# Side-chain requirements of a nanobody against a Microvirga DUF695 protein

The site on the DUF695 domain-containing protein from Microvirga posed a problem of mixed chemistry. Its β-strands exposed acidic and basic side chains among aromatic and aliphatic ones, with proline-containing loops alongside, so a binder had to cover nonpolar surface while accommodating nearby charges.

Target sequence: MNWLSRIIGKQPASGGNYILPQQALFIRLDSHSLPAAIYEEYTLSGLESQLEVALGALGEIDGHARGAEDTIIYLYGRDAEAMYRAVERILKTHPLAQDASVTIRKGPPGTARYEIYTLN

Starting nanobody (VHH) sequence: EVQLVESGGGVVQPGGSLRLSCAASGFKISDNYMYWYRQAAGIERELIASILRSGKTYYVDSVKGRFTISRDNSENTMYLQMNSLRAEDTGLYYCATELVRTLYIQDVWGQGTLVTVSS

A model of the two together, with the target as the first chain:
């Protein structure tokens, strides 16, 4: 608890890397059941670029993992709710994010509760 | 089948060094956010270091500059190099990750390796 307070309280400025990003936003995309034209016209890198712009200094994208049925994009930062609000419109309107869900972790891994939302 | 196993703990004098290992099986460490916790007697576990999927690393102030987290993806093993050890670094050290599954998050912990810093 004390180290989290020191980390958060010391770094109001933009510019980046706090000692430990405590919160996370995981974006789960359907990677195979959308119409084929969507996968032909839109790319993960394109979506990630839009997300990165929307995030700004709120967080960073730590790549993605492709599975058989889904693709997970990993976002880390100080405030997962703020990250979600920043990217919410993109996720609700981007063709690759149809039927996507998000998982929000509002604290350090292993000790925090996870909140899962389906986007429609 | 998912497992993390720590090793490399021991007894060391103040100012000494140890290198901890965390061998993973059942998943790739390169696909996951990996982290180290430590637990001193009578205290809750504290997160001390992490390595992102990109390889970017983070530390709490009390270990920054003294500890270095790293990984060898070909060996599926994460490491914690601990230098300039102090008595307050004594404790049980755990590696851990969170695996993002379709319907839930699976937290994976090792059993811990003991580090004792004493003169």
């Amino acid at each position: 608890m004390n180290w989290l307070s020191r980390i958060i309280g010391k770094q109001p400025a933009s510019g980046g890397n706090y000692i430990l990003p405590q919160q996370a936003l995981f974006i789960r995309l359907d990677s195979h059941s959308l119409p084929a034209a969507i996968y032909e016209e839109y790319t993960l890198s394109g979506l990630e670029s839009q997300l990165e712009v929307a995030l700004g200094a709120l967080g960073e994208i730590d790549g993605h993992a492709r599975g058989a049925e889904d693709t997970i994009i990993y976002l880390y930062g100080r405030d997962a709710e703020a990250m979600y609000r920043a990217v919410e419109r993109i996720l609700k309107t981007h063709p690759l994010a149809q039927d996507a869900s998000v998982t929000i972790r509002k604290g350090p891994p292993g000790t925090a509760r996870y909140e899962i939302y389906t986007l429609n | 089948e998912v497992q993390l196993v720590e090793s490399g703990g021991g007894v060391v004098q103040p100012g000494g060094s140890l290198r901890l290992s965390c061998a993973a099986s059942g998943f790739k460490i390169s696909d996951n956010y990996m982290y180290w916790y430590r637990q001193a007697a009578g205290i809750e576990r504290e997160l001390i270091a992490s390595i992102l999927r990109s390889g970017k690393t983070y530390y709490v102030d009390s270990v920054k500059g003294r500890f270095t987290i790293s990984r060898d993806n070909s060996e599926n093993t994460m490491y914690l190099q601990m230098n300039s050890l102090r008595a307050e670094d004594t404790g049980l050290y755990y590696c851990a990750t969170e695996l993002v599954r379709t319907l839930y998050i699976q937290d994976v912990w090792g059993q811990g390796t003991l580090v004792t810093v004493s003169s």

All structures and binding changes were computed from modelled interfaces, and none was measured. Residues are numbered sequentially along each chain, not by an antibody scheme. Every substitution was in the nanobody, and each mutant was compared with the working design, the best obtained up to that point.

## Tyr33Ala and Ile105Val

Tyr33 in CDR1 lay against target Tyr76, while Ile105 in CDR3 contacted target Phe26, Thr103 and Tyr114. With both substitutions in place, predicted binding rose, and the mutant became the working design.

Ala33 only grazed Tyr76, and Val105 retained Tyr114 alone. The nanobody shifted, and its Thr102 lost a backbone hydrogen bond to target Arg28. Smaller side chains may have allowed better seating, but the contacts did not explain the gain.

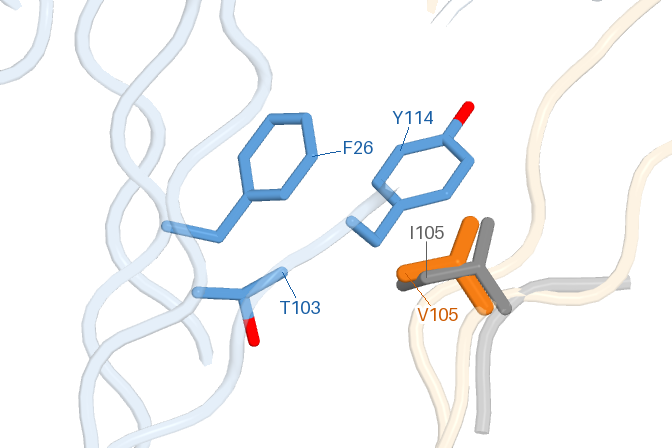
Ile105Val beside target Phe26, Thr103 and Tyr114, with the old side chain gray, the new one orange and target residues blue. The close-ups each come from a single predicted structure, whose polar contacts are dashed; the description keeps to bonds found in a majority of the models.

## Ala33Trp and Val105Gly

Ala33 lay at the edge of contact with target Tyr76, and Val105 rested on target Tyr114. The mutant's predicted affinity was greatly diminished relative to the working design, which was kept.

Trp33 packed against Tyr76, whereas Gly105 scarcely reached Tyr114. The nanobody moved, gaining a salt bridge from its Arg101 to target Asp70 but losing packing at its Leu52 and Thr102. Either the bulky indole or the flexible glycine could have been responsible.

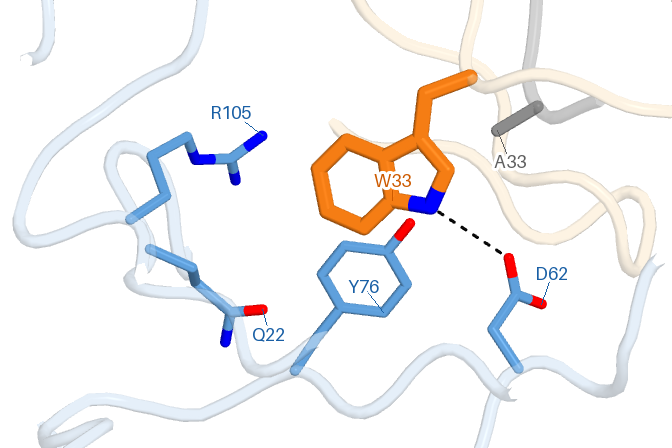
Ala33Trp with target Gln22, Asp62, Tyr76 and Arg105.

## Asn32Tyr and Thr102Pro

Asn32 in CDR1 brushed target Tyr74, and Thr102 in CDR3 lay against target Arg28. The predicted consequence of the pair was essentially preserved binding, and neither was carried forward.

Tyr32 remained peripheral, and Pro102 kept the Arg28 contact. A shift brought nanobody Asp31 against target Ala65 and Tyr74, apparently without net benefit.

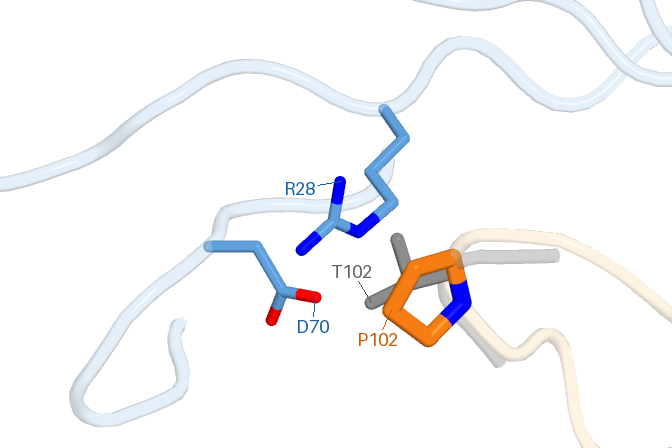
Thr102Pro with target Arg28 and Asp70.

## Ser54Val and Glu98Met

Ser54 in CDR2 hydrogen-bonded to target Asp62 through both backbone and side chain. Glu98 in CDR3 touched target Phe26, formed a salt bridge with target Arg105 and hydrogen-bonded to target Tyr114. With these substitutions in place, predicted binding fell sharply, and the mutant was set aside.

Val54 kept the backbone bond and packed against Asp62, but Met98 made only glancing contact. Loss of the charged partner for Arg105 was the likelier cause, although it was not isolated.

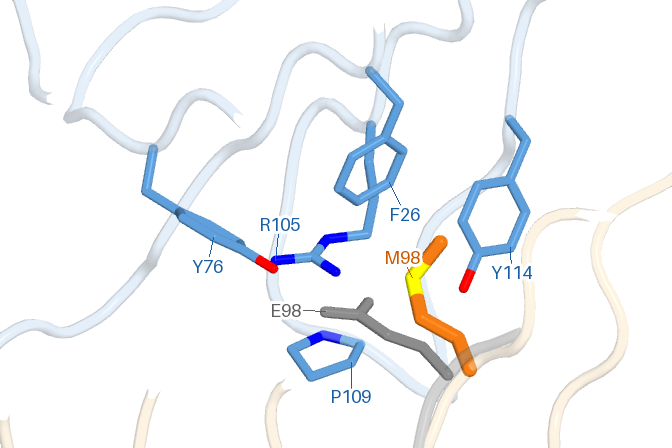
Glu98Met with target Phe26, Arg105 and Tyr114.

## Ser54His and Asp107Glu

Ser54 was bonded to target Asp62, and Asp107 in CDR3 hydrogen-bonded to target Tyr114. Predicted affinity improved over the working design, and both substitutions were adopted.

His54 preserved the hydrogen bonds to Asp62 and added packing. Glu107, longer by one methylene, kept its bond while packing against target Pro109 and Tyr114 and bonding to the backbone of target Gly110. Elsewhere, nanobody Tyr35, Val100 and Thr102 gained contacts with target Arg105, Tyr74 and Asp70, respectively. The glutamate's reach plausibly helped, though the histidine may also have contributed.

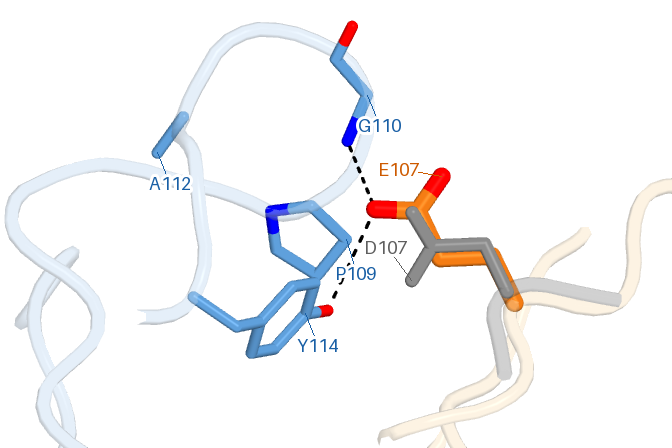
Asp107Glu with target Pro109, Gly110, Ala112 and Tyr114.

## Tyr35Gly and Tyr58Lys

Tyr35 in CDR1 hydrogen-bonded to target Arg105 and lay on target Pro109. Tyr58 in CDR2 covered target Leu20 and Pro21 and hydrogen-bonded to target Glu60. The computed consequence was much weaker binding, and both tyrosines stayed.

Gly35 made no stable contact, and Lys58 offered only a salt bridge to Glu60. In the shifted complex, framework Tyr37 lost its bond to the Pro109 backbone. The new ion pair apparently could not compensate for removing both rings.

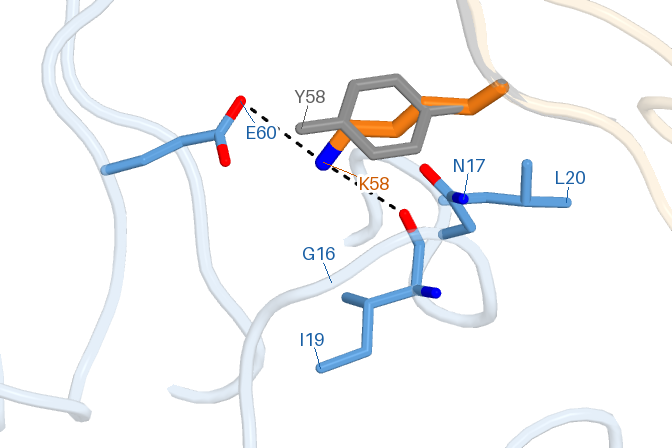
Tyr58Lys with target Ile19, Leu20 and Glu60, the old binder superimposed on the new pose.

## Tyr35Gly and Glu98Asp

Nanobody Tyr35 and Glu98 both engaged target Arg105, by a hydrogen bond and a salt bridge, respectively. With both replaced, predicted binding fell steeply, and the working design stood.

Asp98 retained the salt bridge and the bond to target Tyr114 but no longer touched target Phe26. Gly35 again lacked a steady partner, the nanobody shifted, and its Tyr37 lost the same backbone bond. Conserving the charge was therefore insufficient here, with the missing Tyr35 ring a plausible cause.

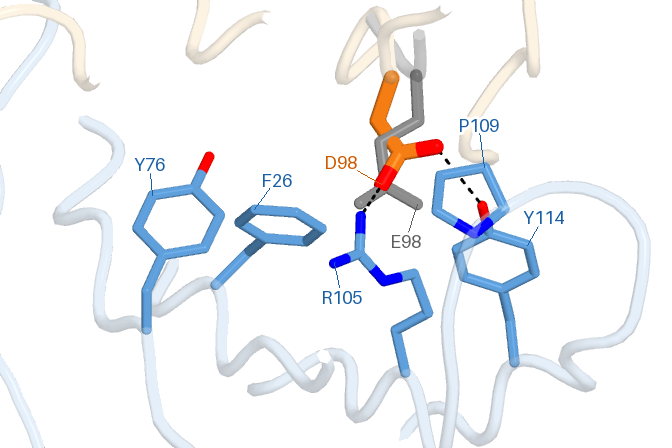
Glu98Asp with target Phe26, Arg105, Pro109 and Tyr114.

## Leu52Tyr and His54Lys

Leu52 in CDR2 sat against target Glu60, Asp62 and Tyr76, and His54 bonded to Asp62. Predicted affinity was roughly retained, and the working design was left unchanged.

Tyr52 exchanged Glu60 for target Ile19. Lys54 kept the backbone bond and packing but lost the side-chain bond, and nanobody Tyr58 lost its bond to Glu60. These side-chain hydrogen bonds seemed dispensable, unless new packing offset their loss.

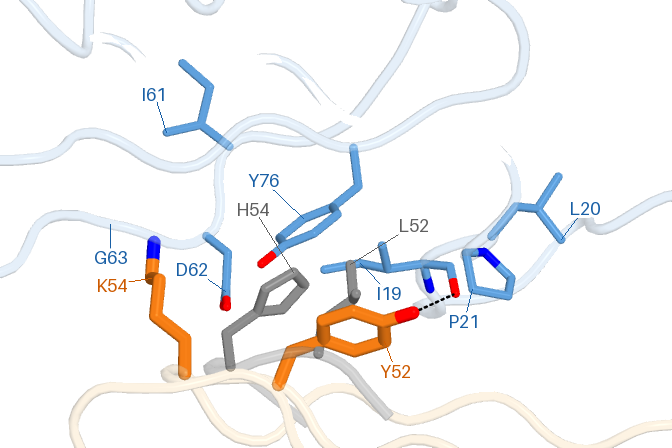
Leu52Tyr and His54Lys with target Ile19, Pro21, Asp62 and Tyr76.

## Tyr58Arg and Val105Ile

Tyr58 spanned target Leu20, Pro21 and Glu60, while Val105 touched target Tyr114. The predicted consequence was greatly weakened binding, and the pair was dropped.

Arg58 formed a salt bridge with Glu60 but gave up the nonpolar contacts. Ile105 regained target Phe26 and Thr103, while nanobody Val100 and Thr102 lost contacts with target Tyr74 and Asp70. As with lysine, trading the ring at position 58 for a charge probably carried a cost.

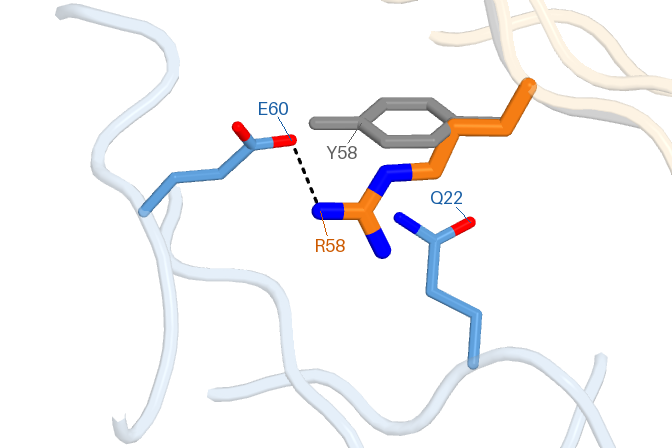
Tyr58Arg with target Gln22 and Glu60, the old binder superimposed on the new pose.

## Thr102Pro and Leu103Asp

In CDR3, Thr102 lay on target Arg28 and hydrogen-bonded to target Asp70, and Leu103 skimmed target Ile116. With the pair in place, predicted binding stayed about level, and neither was adopted.

Pro102 kept the packing without the hydrogen bond, and Asp103 remained marginal. This stretch of the loop appeared to depend little on side-chain identity.

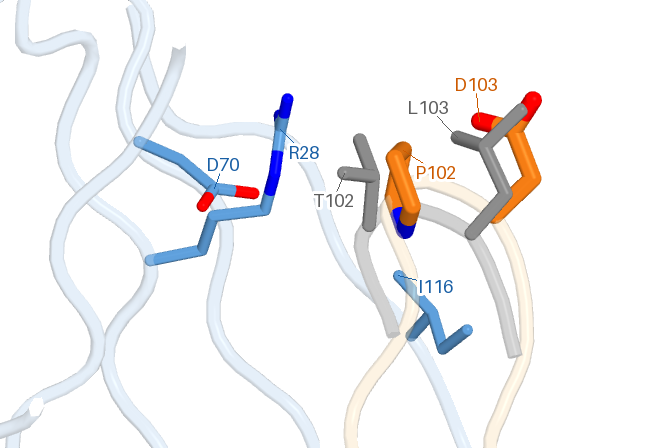
Thr102Pro and Leu103Asp with target Arg28, Asp70 and Ile116.

## Ala33Glu and Thr102Pro

Ala33 by now packed against target Tyr76, and Thr102 contacted target Arg28 and Asp70. Predicted affinity was far below that of the working design, which was retained.

Glu33 touched and hydrogen-bonded to Tyr76, but the nanobody shifted, its Glu98 leaving target Phe26 and its Glu107 leaving target Pro109. Pro102 still met Arg28 and had been tolerated before, so the likelier cause was a larger, charged residue at position 33.

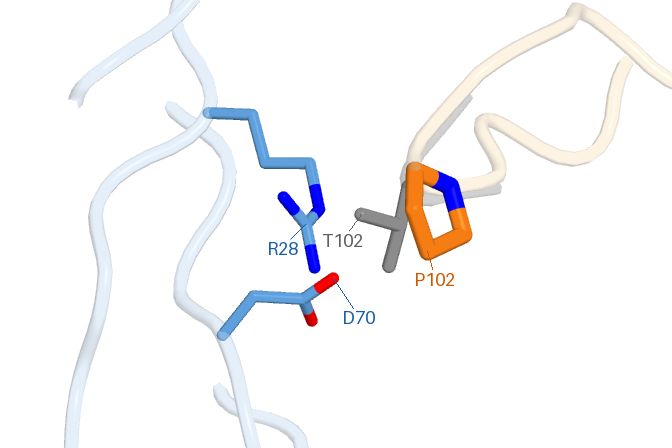
Thr102Pro with target Arg28 and Asp70.

## Tyr35Asp and Tyr58Ala

Tyr35 engaged target Arg105 and Pro109, and Tyr58 engaged target Leu20, Pro21 and Glu60. The modelled consequence was a large loss of binding, and the mutant was discarded.

Asp35 hardly reached Pro109 and formed no salt bridge with Arg105. Ala58 touched target Tyr18 and Leu20 but neither Pro21 nor Glu60. Both replacements were probably too short to stand in for tyrosine.

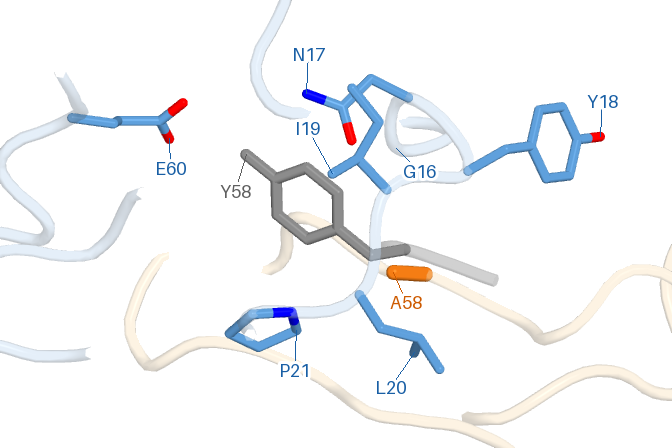
Tyr58Ala with target Tyr18, Leu20, Pro21 and Glu60.

## Ser50Phe

Ser50 in CDR2 made only faint contact with target Leu20. With phenylalanine in place, predicted binding rose, and the substitution entered the working design.

The ring packed against target Leu20 and Pro21, taking over the Leu20 contact from nanobody Tyr58. As the only substitution, it accounted for the gain, most likely by covering nonpolar loop surface that serine could barely reach.

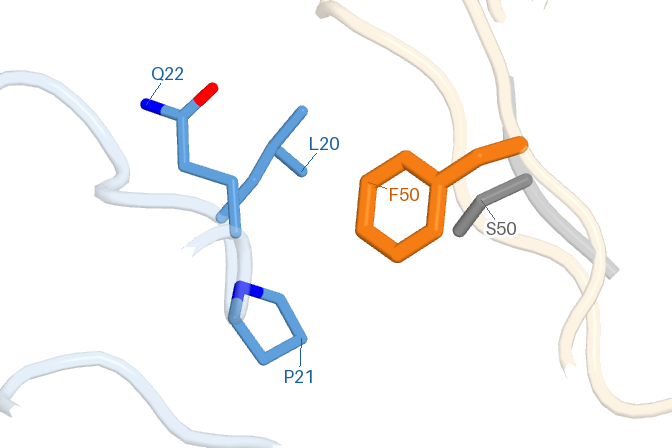
Ser50Phe with target Leu20, Pro21 and Gln22.

## Tyr58Leu and Val100Met

Tyr58 now contacted target Pro21 and Glu60, and Val100 in CDR3 sat among target Phe26, Ile72 and Tyr74. Predicted affinity was diminished relative to the working design, and neither substitution was kept.

Leu58 held Pro21 but could not hydrogen-bond to Glu60. Met100 lost Tyr74, and nanobody Thr102 lost its bond to target Asp70. Hydrophobicity alone seemed insufficient at one or both positions.

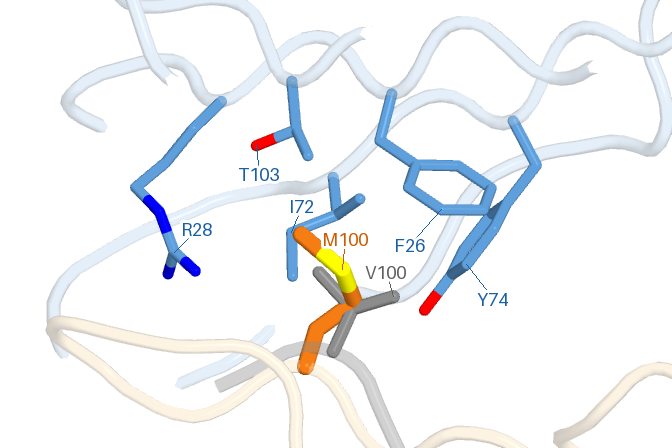
Val100Met with target Phe26, Ile72 and Tyr74.

## Phe50Tyr and Leu52Ser

Phe50 covered target Leu20 and Pro21, and Leu52 lay against target Glu60, Asp62 and Tyr76. The predicted consequence was severely weakened binding, so the working design stood.

Tyr50 kept Leu20 but replaced its Pro21 packing with a hydrogen bond to that residue's backbone. Ser52 made only a hydrogen bond to Asp62. Because polar groups must shed water to pair, these bonds probably repaid little of the lost packing.

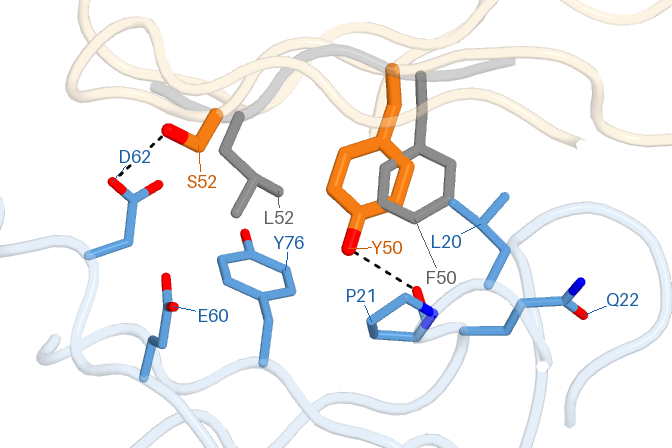
Phe50Tyr and Leu52Ser with target Leu20, Pro21, Glu60, Asp62 and Tyr76.

## Leu52Phe and Glu98Lys

Leu52 contacted target Glu60, Asp62 and Tyr76, while Glu98 paired with target Arg105 beside target Phe26 and Tyr114. Predicted affinity was greatly diminished, and the mutant was not carried forward.

The complex could not be modelled reliably, so no new contacts could be assigned. Repulsion between Lys98 and target Arg105 was a reasonable inference, particularly as position 52 had already tolerated an aromatic ring.

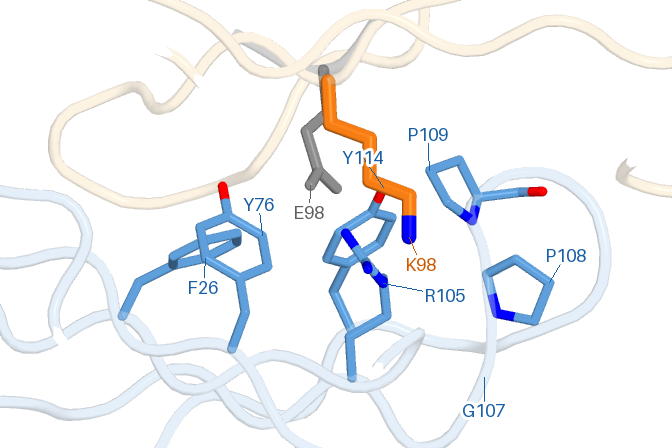
Glu98Lys with target Phe26, Arg105 and Tyr114, the mutant superimposed on the earlier design's pose.

## Leu52His and Val105Ile

Leu52 again started against target Glu60, Asp62 and Tyr76, and Val105 against target Tyr114. The mutant roughly retained the predicted affinity of the working design and did not replace it.

His52 kept Asp62 and Tyr76 and reached target Pro21, while Ile105 added target Phe26 and Thr103. Nanobody Tyr58 lost its bond to Glu60. The tolerance of isoleucine here suggested that arginine had driven the earlier loss with Tyr58Arg and Val105Ile.

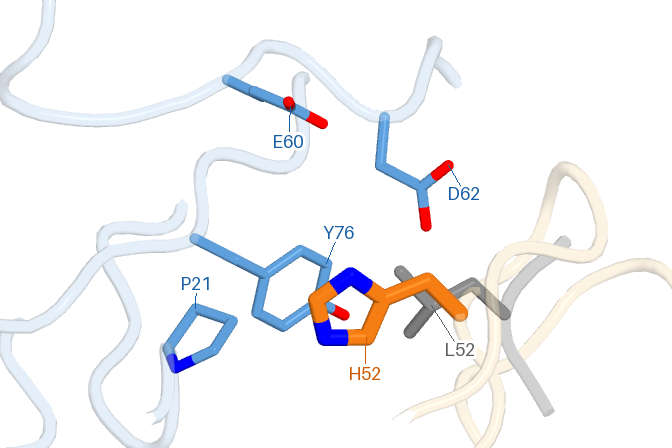
Leu52His with target Pro21, Glu60, Asp62 and Tyr76.

## Phe50Ser and Thr102Pro

Phe50 rested on target Leu20 and Pro21, and Thr102 engaged target Arg28 and Asp70. The computed consequence was weakened binding, and both substitutions were dropped.

Ser50 again barely reached Leu20, and Pro102 kept only Arg28. Since the proline had appeared in mutants with level outcomes, removal of the phenyl ring was the probable cause.

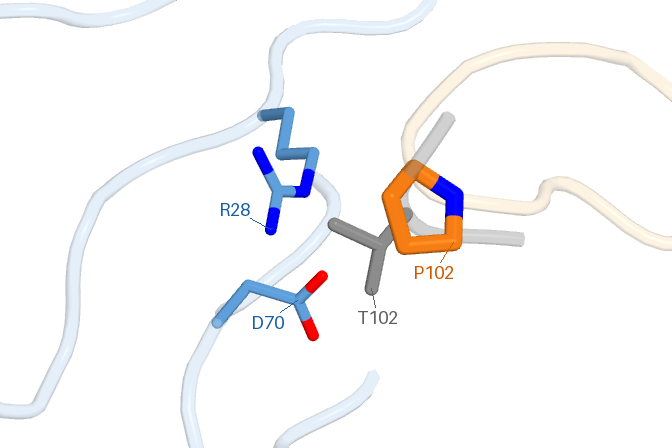
Thr102Pro with target Arg28 and Asp70.

## His54Gly

His54 packed against target Asp62 and hydrogen-bonded to it through backbone and side chain. With glycine in place, predicted binding stayed about level, and histidine was retained.

Only the backbone bond survived, implying that the side chain added little. This pointed indirectly to Asp107Glu as the more useful half of its pairing with Ser54His.

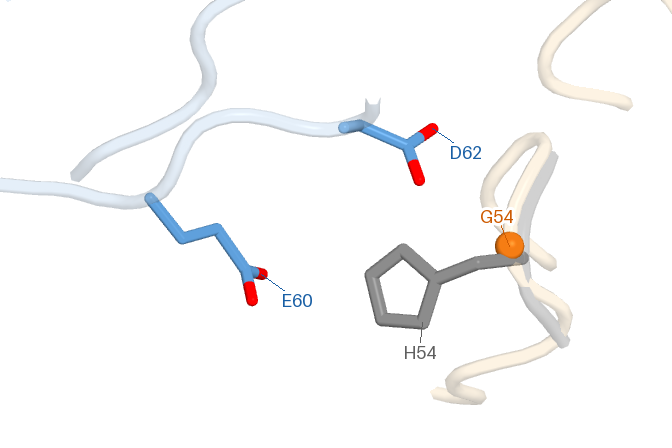
His54Gly with target Glu60 and Asp62.

## Tyr33Ala, Ser50Phe, Ser54His, Ile105Val and Asp107Glu combined

The best design overall carried these five substitutions. Its predicted binding was far better than that of the starting nanobody, and its interface was modelled with confidence.

Final sequence: EVQLVESGGGVVQPGGSLRLSCAASGFKISDNAMYWYRQAAGIERELIAFILRHGKTYYVDSVKGRFTISRDNSENTMYLQMNSLRAEDTGLYYCATELVRTLYVQEVWGQGTLVTVSS

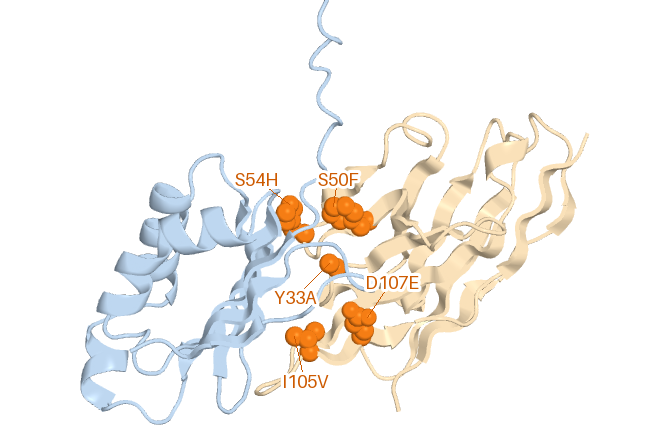
The whole final complex, with the target pale blue, the nanobody pale orange and side chains that differ from the start as orange spheres.

## What the predictions favored

The predictions favored aromatic cover for the target's proline-containing loops: nanobody Phe50 and Tyr58 over the Leu20–Pro21 segment, and nanobody Tyr35 against Pro109. They also favored glutamate at nanobody position 98, facing target Arg105, and at 107, reaching target Gly110 and Tyr114. Only the benefit of Phe50 was isolated, and the other preferences were inferred from paired substitutions.

Over the target's strands, the preferred nanobody residues were a small alanine at 33, leucine or a ring at 52, and valine at 100, with valine or isoleucine at 105. Position 54 accepted varied side chains while its backbone held target Asp62, and positions 32, 102 and 103 tolerated the replacements tried.

The predictions argued against removing the rings at 35, 50 or 58, neutralizing or reversing the charge at 98, and placing bulk or charge at 33. Mutants that traded packing at 50, 52 or 58 for a new salt bridge or hydrogen bond were consistently predicted to bind more weakly.